# Designing a minibinder against ribonuclease VapC

The target was ribonuclease VapC from Verrucomicrobiota.

Target sequence: MILIDSCIYIEHLRAGRDPAQVFAPYAQRHDLATCGVIRCEVIRGMRTPKARRALADYMDCLLYIPTLNNVWEAAEEVLWQTDRAGFKIPVTDAIIAVCAMKAGGAVLTKDKHFKAIPGLRVFEEFPG

Starting binder: GVDLKKVRKDHKKLLKEGKKSLKGLKALNKHVLSFHYIAQASGDPKYLKLSKEMVAGFRKAAFIIMSQ

In silico complex, binder last:
Amino acid sequence: MILIDSCIYIEHLRAGRDPAQVFAPYAQRHDLATCGVIRCEVIRGMRTPKARRALADYMDCLLYIPTLNNVWEAAEEVLWQTDRAGFKIPVTDAIIAVCAMKAGGAVLTKDKHFKAIPGLRVFEEFPG
Amino acid sequence: GVDLKKVRKDHKKLLKEGKKSLKGLKALNKHVLSFHYIAQASGDPKYLKLSKEMVAGFRKAAFIIMSQ
Repeated sequence: MILIDSCIYIEHLRAGRDPAQVFAPYAQRHDLATCGVIRCEVIRGMRTPKARRALADYMDCLLYIPTLNNVWEAAEEVLWQTDRAGFKIPVTDAIIAVCAMKAGGAVLTKDKHFKAIPGLRVFEEFPG
Repeated sequence: GVDLKKVRKDHKKLLKEGKKSLKGLKALNKHVLSFHYIAQASGDPKYLKLSKEMVAGFRKAAFIIMSQ
């Protein structure tokens, strides 16, 4: 499972590329996933109702990883530990990371903050 | 323990509905992840194998929905 981080969607959208088209070659070989935080961050950036609906419809076809109570609890521990190690990580990044780890998955991101989270698999490019 | 025969039977039913509509796809998602977490927690090879099949089933259903 690969959780595609918000920054990946935003990078393609800013370049005028459709994320659904960009991710399509990888969707047959990988289980592409999303979660509530990623959806919120991406969808809030859509400038028209039509663009919002189109992106939401695409994201409705991704494997949705729910943010359960045990995700919040694990994120508390991650954030406390990373703060003690000198790494300031946004709460939203910790939630994304914990969602991925609990599902046995990875995060696709260019945000280097994820590298501070022990045990998390991080890709900057789609593997294979 | 978990009845793998029942899990597989429920998956087959939900997979059929998931190929028909977005509502069915969301119900399939919930069932697939519910068992996936059980499989991850157990580490049992039979559970992990069935979970992988069920996740691949979701990928197939999602492709069909996107192609409509």

All structures and outcomes here come from a computational model, so they are plausible predictions that no experiment has checked.

## The edges of the target's 57–66 segment

The first candidate changed binder asparagine 29 to leucine and ranked worse than the starting design. Asn29, on helix 2, had rested against target Tyr64 and hydrogen-bonded to its backbone. A leucine side chain cannot make that bond, and Leu29 lay against target Asp31 and Leu62 in a different pose. The polar contact probably helped position the helix.

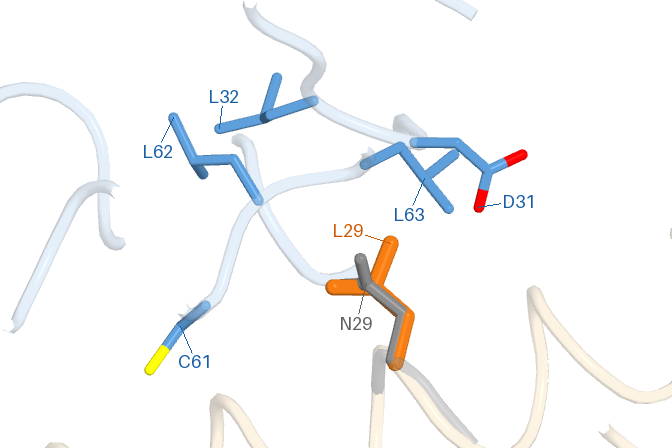
Asparagine 29 to leucine near target Asp31 and Leu62, with the old binder laid onto the new pose (old side chain gray, new one orange, target residues blue). Here and below, any dashes link polar atoms that lie close in one sampled model; the text counts only contacts that most of the models share.

Changing glutamine 40 to tryptophan, isoleucine 65 to methionine and methionine 66 to tyrosine brought a large predicted loss. Gln40 had only grazed the target, while binder Ile65 and Met66, on helix 3, had met target Cys61. The model could not place this candidate reliably, so no new contacts explained the result.

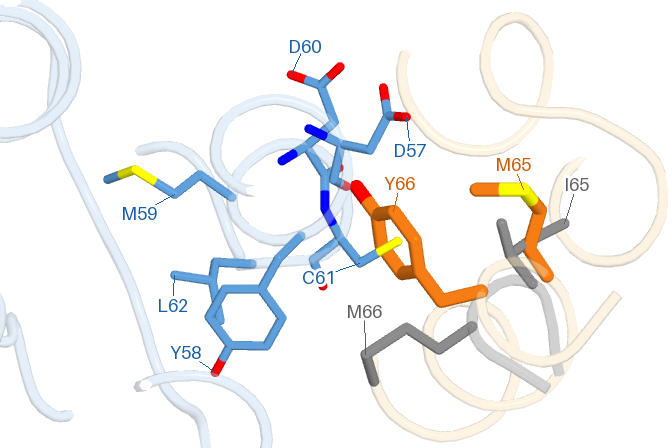
Methionine 66 to tyrosine and isoleucine 65 to methionine near target Tyr58 and Cys61, laid onto the earlier pose.

With leucine 22 to phenylalanine, leucine 33 to glutamate and methionine 66 to serine, the binder ranked far worse and again had no dependable placement. Leu33 had covered target Leu63, Ile65 and Pro66. Burying a charge on that nonpolar patch would be costly, although the other edits may have contributed.

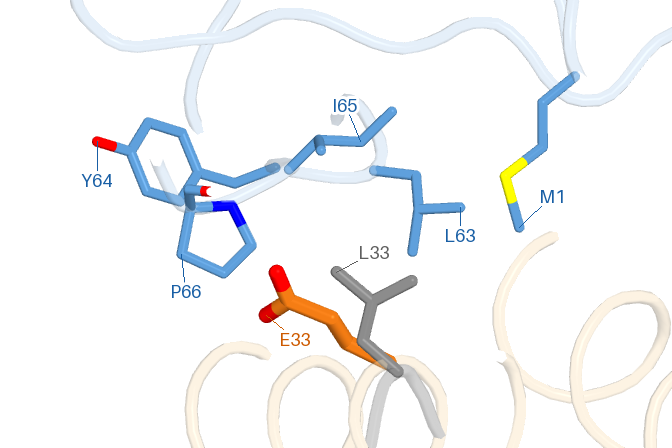
Leucine 33 to glutamate near target Leu63, Ile65 and Pro66, laid onto the earlier pose.

Methionine 66 to alanine left the ranking about level. The short side chain kept contact with target Cys61 but no longer reached Tyr58, suggesting that the extra reach mattered little. The starting design remained the current lead.

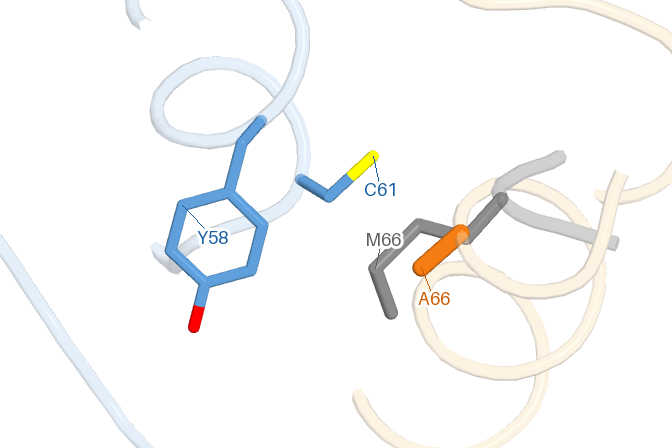
Methionine 66 to alanine beside target Tyr58 and Cys61.

A candidate combining leucine 22 to isoleucine, tyrosine 37 to isoleucine and methionine 66 to phenylalanine was predicted to bind more weakly. In its altered pose, Ile22 had left target Asp60, and Ile37 lacked the tyrosine's contacts with target Lys102 and Ala103. Phe66 settled on target Met1, Leu63, Tyr64 and Pro66, but these new partners apparently did not make up for the old arrangement.

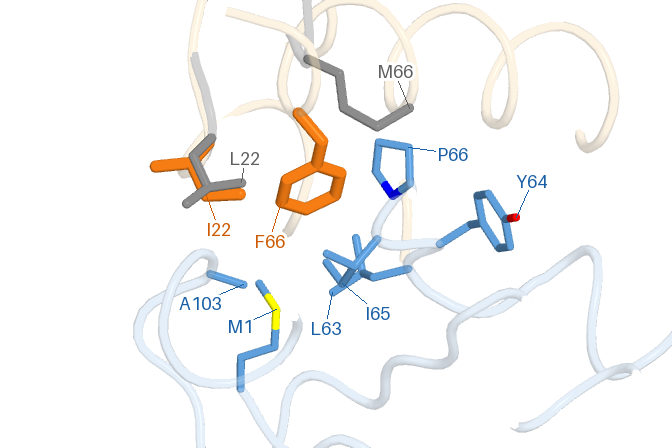
Methionine 66 to phenylalanine and leucine 22 to isoleucine, with target Met1, Leu63, Tyr64 and Pro66 and the old binder laid onto the new pose.

Leucine 22 to serine, leucine 25 to tyrosine and phenylalanine 63 to asparagine together ranked far worse. The two leucines had leaned on target Asp60 and Cys61, respectively. The binder docked differently, with Tyr25 against target Leu63 and bonded to the Tyr64 backbone, while neither Ser22 nor Asn63 held a lasting contact.

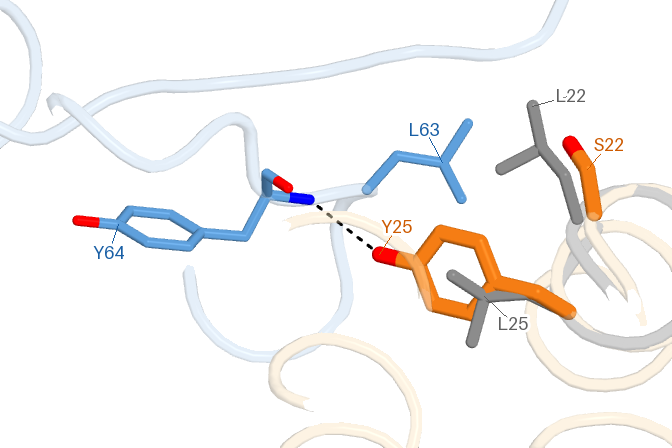
Leucine 25 to tyrosine and leucine 22 to serine, with target Leu63 and Tyr64 and the old binder laid onto the new pose.

## The nonpolar patch around target Leu63

Leucine 33 to isoleucine made no real difference to predicted binding. Ile33 kept target Ile65 and Pro66 but lost Leu63, while binder Tyr37 picked up target Leu68 and binder Gln40 settled on target Ala103. These changes may have offset one another, and the edit was not kept.

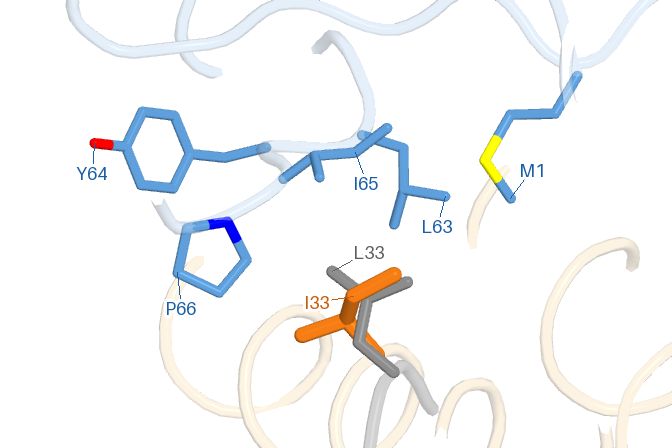
Leucine 33 to isoleucine beside target Leu63, Ile65 and Pro66.

Phenylalanine 58 to glutamate was predicted to bind far worse. The ring, on helix 3, had sat against target Leu62 and Leu63, whereas Glu58 merely brushed that stretch in a new pose. A carboxylate is a poor partner for leucines, and this single edit suggested that the nonpolar contact was an anchor.

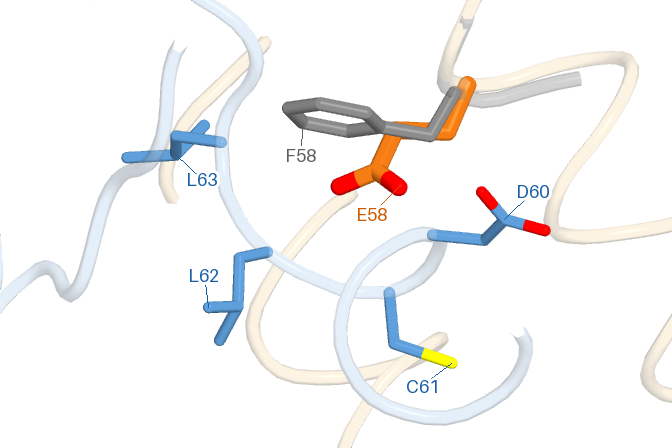
Phenylalanine 58 to glutamate near target Leu62 and Leu63, with the old binder laid onto the new pose.

A large predicted loss followed phenylalanine 58 to tyrosine, arginine 59 to glutamine and alanine 62 to lysine. Arg59's salt bridge to target Asp31 disappeared, and a long, charged side chain replaced the small one that had faced target Cys61. Tyr58 and Lys62 of the binder both hydrogen-bonded to the target backbone, but in another pose, so new bonds did not guarantee a better design.

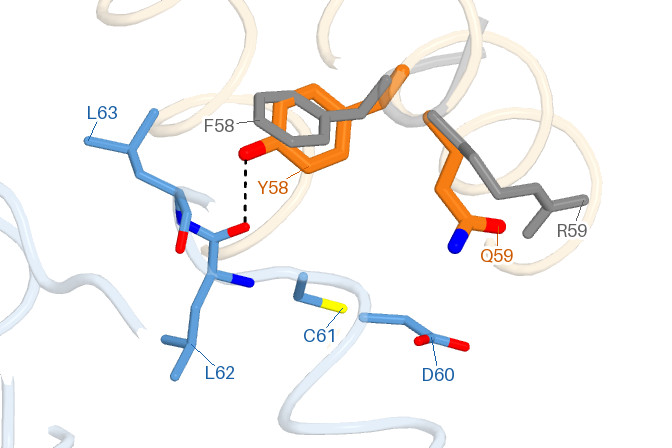
Phenylalanine 58 to tyrosine and arginine 59 to glutamine near target Asp60 through Leu63, with the old binder laid onto the new pose.

The candidate with asparagine 29 to isoleucine, phenylalanine 58 to serine and alanine 62 to tryptophan ranked far below the current lead. In the rearranged complex, Ile29 lay on target Leu62 and Leu63, Ser58 had no stable partner, and Trp62 met target Tyr64. Losing both the asparagine's bond and the aromatic ring probably hurt, though no edit could be singled out.

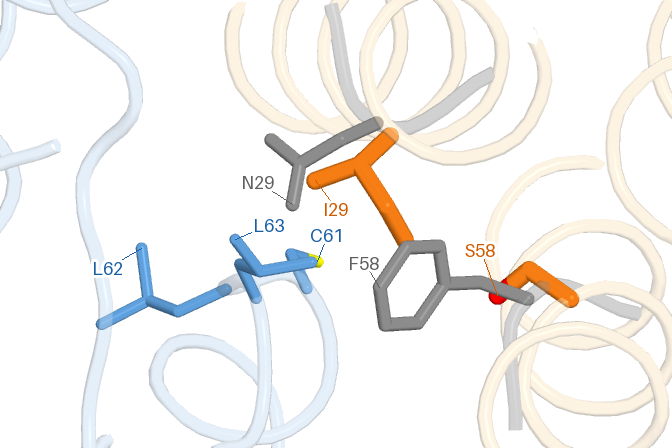
Asparagine 29 to isoleucine and phenylalanine 58 to serine near target Cys61, Leu62 and Leu63, with the old binder laid onto the new pose.

## Helix 2, from target Asp60 to Ala103

Changing lysine 26 to histidine produced a large predicted loss. Lys26 had formed a salt bridge with target Asp60, but histidine, shorter and mostly uncharged, made no consistent contact. The binder shifted and its Leu33 lost target Pro66, suggesting that the charge pair steadied the whole helix.

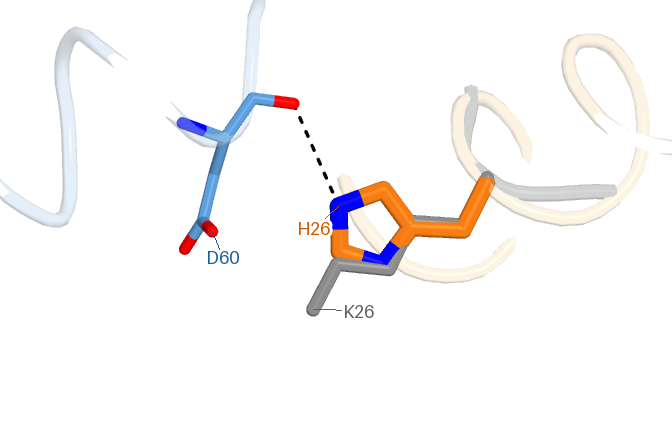
Lysine 26 to histidine near target Asp60.

Leucine 25 to tyrosine, tyrosine 37 to isoleucine and phenylalanine 58 to isoleucine were together predicted to bind much more weakly. The binder sat differently, with Tyr25 again at target Leu63 and Tyr64, and Ile37 moved from target Lys102 and Ala103 to Ala20. Ile58 made only glancing contacts, so staying nonpolar at 58 was not enough in this combination.

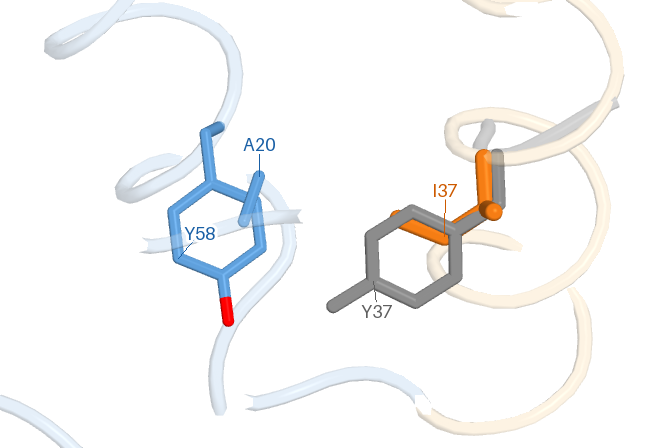
Tyrosine 37 to isoleucine, with target Ala20 and Tyr58 and the old binder laid onto the new pose.

Leucine 22 to lysine, leucine 33 to isoleucine and histidine 36 to glutamate ranked about even with the current lead. Lys22 formed salt bridges with target Asp57 and Asp60 while binder Lys26 let go of Asp60, so one lysine seemed to stand in for the other. Ile33 again missed target Leu63. Glu36 still touched target Met1 and Ala103 but lacked the histidine's bond to the Ala103 backbone. None of these edits was carried forward.

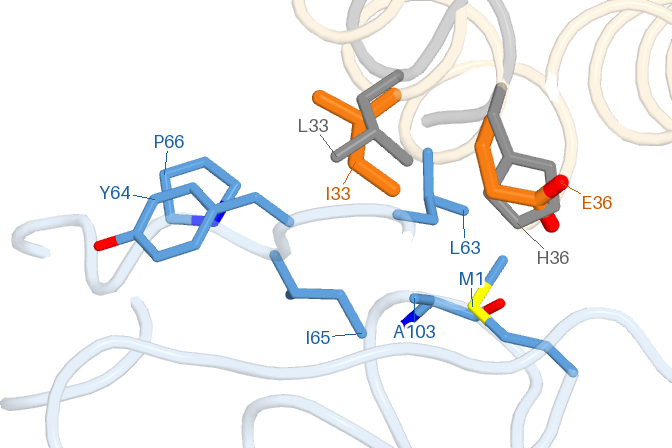
Leucine 33 to isoleucine and histidine 36 to glutamate beside target Met1, Ile65, Pro66 and Ala103.

With leucine 33 to methionine, the binder was predicted to bind more tightly. Met33 kept target Leu63 and Ile65, gave up Pro66, and reached Met1 and Tyr64. Nearby, binder Asn29 added a hydrogen bond to the target Leu62 backbone. The flexible, unbranched side chain probably fitted this patch better than leucine or isoleucine, and the candidate became the current lead.

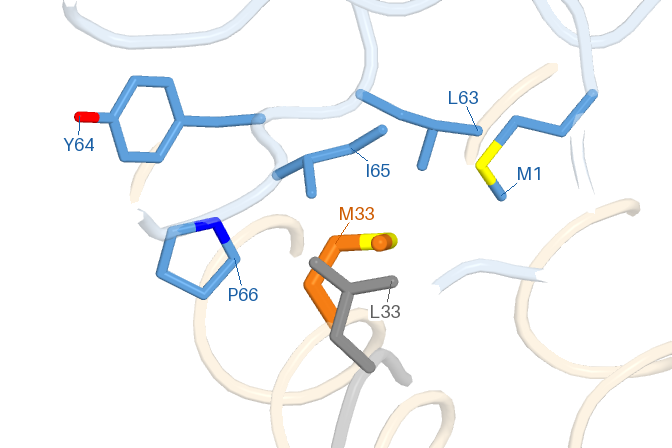
Leucine 33 to methionine beside target Met1, Leu63, Tyr64 and Ile65.

## Target Asp31 and its surroundings

Arginine 59 to histidine, made on the Met33 design, ranked worse. Arg59 had bonded to the backbone of target Gln28 and paired with Asp31, whereas His59 offered Asp31 a hydrogen bond without a salt bridge. Binder Asn29 also lost its bond to target Leu62. Reach and positive charge both appeared useful here.

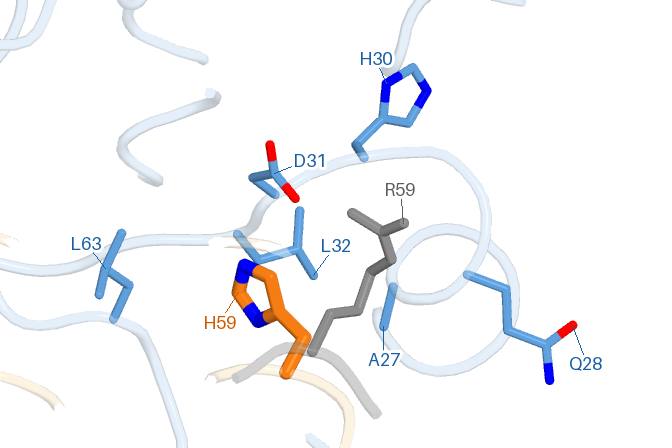
Arginine 59 to histidine near target Gln28 and Asp31.

Combining leucine 22 to arginine, phenylalanine 58 to isoleucine and arginine 59 to alanine was predicted to bind far worse. The model found no trustworthy arrangement. Arginine might have suited target Asp57 and Asp60, but any benefit was hidden in a candidate lacking both the Phe58 ring and the charge facing target Asp31.

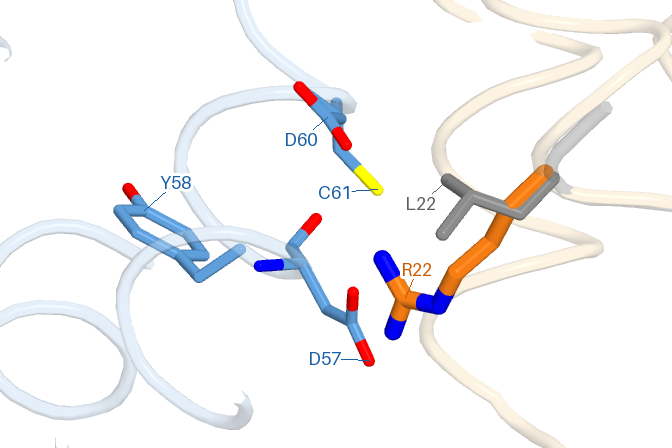
Leucine 22 to arginine near target Asp57 and Asp60, laid onto the earlier pose.

Glutamate 17 to alanine, tyrosine 37 to leucine and arginine 59 to lysine gave a predicted gain. Lys59 preserved the salt bridge with target Asp31 and bonded to the backbones of Ala27, Gln28 and His30, where arginine had bonded only to Gln28. Leu37 kept target Pro66 and Lys102 and added Ala103, giving up Ile65, Leu68 and the tyrosine's bond to the Pro66 backbone. Position 17, on helix 1, had no regular target contact in either form. The lysine's bonds were a plausible cause, but the edits were not separated, and all three entered the current lead.

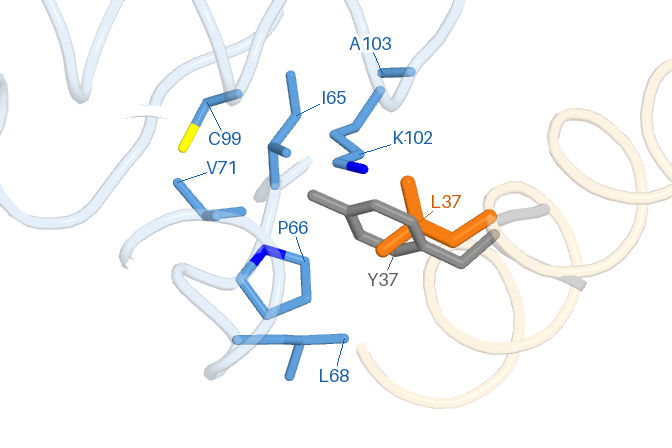
Tyrosine 37 to leucine beside target Pro66, Lys102 and Ala103.

## The interface as a whole

The best design carried Ala17, Met33, Leu37 and Lys59. It ranked far better than the start, and its modelled interface was confident.

Final binder: GVDLKKVRKDHKKLLKAGKKSLKGLKALNKHVMSFHLIAQASGDPKYLKLSKEMVAGFKKAAFIIMSQ

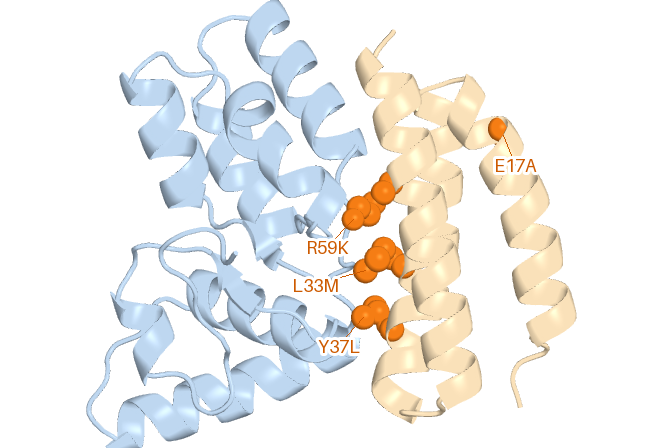
The final complex, with the target in pale blue, the binder in pale orange and side chains that differ from the start as orange spheres.

The predictions favored a nonpolar center over target Cys61 through Ile65, with methionine at binder position 33 and phenylalanine at 58. Asn29 tied this center to the target backbone at Leu62 and Tyr64. Positive charges flanked it, with Lys26 facing target Asp60 and a lysine or arginine at 59 facing target Asp31. Binder Leu25 and Ala62 lay against target Cys61, binder His36 and Leu37 covered target Ala103, and position 66 tolerated alanine.

The predictions argued against a negative charge at 58, leucine in place of Asn29, and histidine in place of either salt-bridging residue. Aromatic replacements at 25, 62 or 66 appeared only in candidates that ranked worse, but always alongside other edits, so that warning was less certain.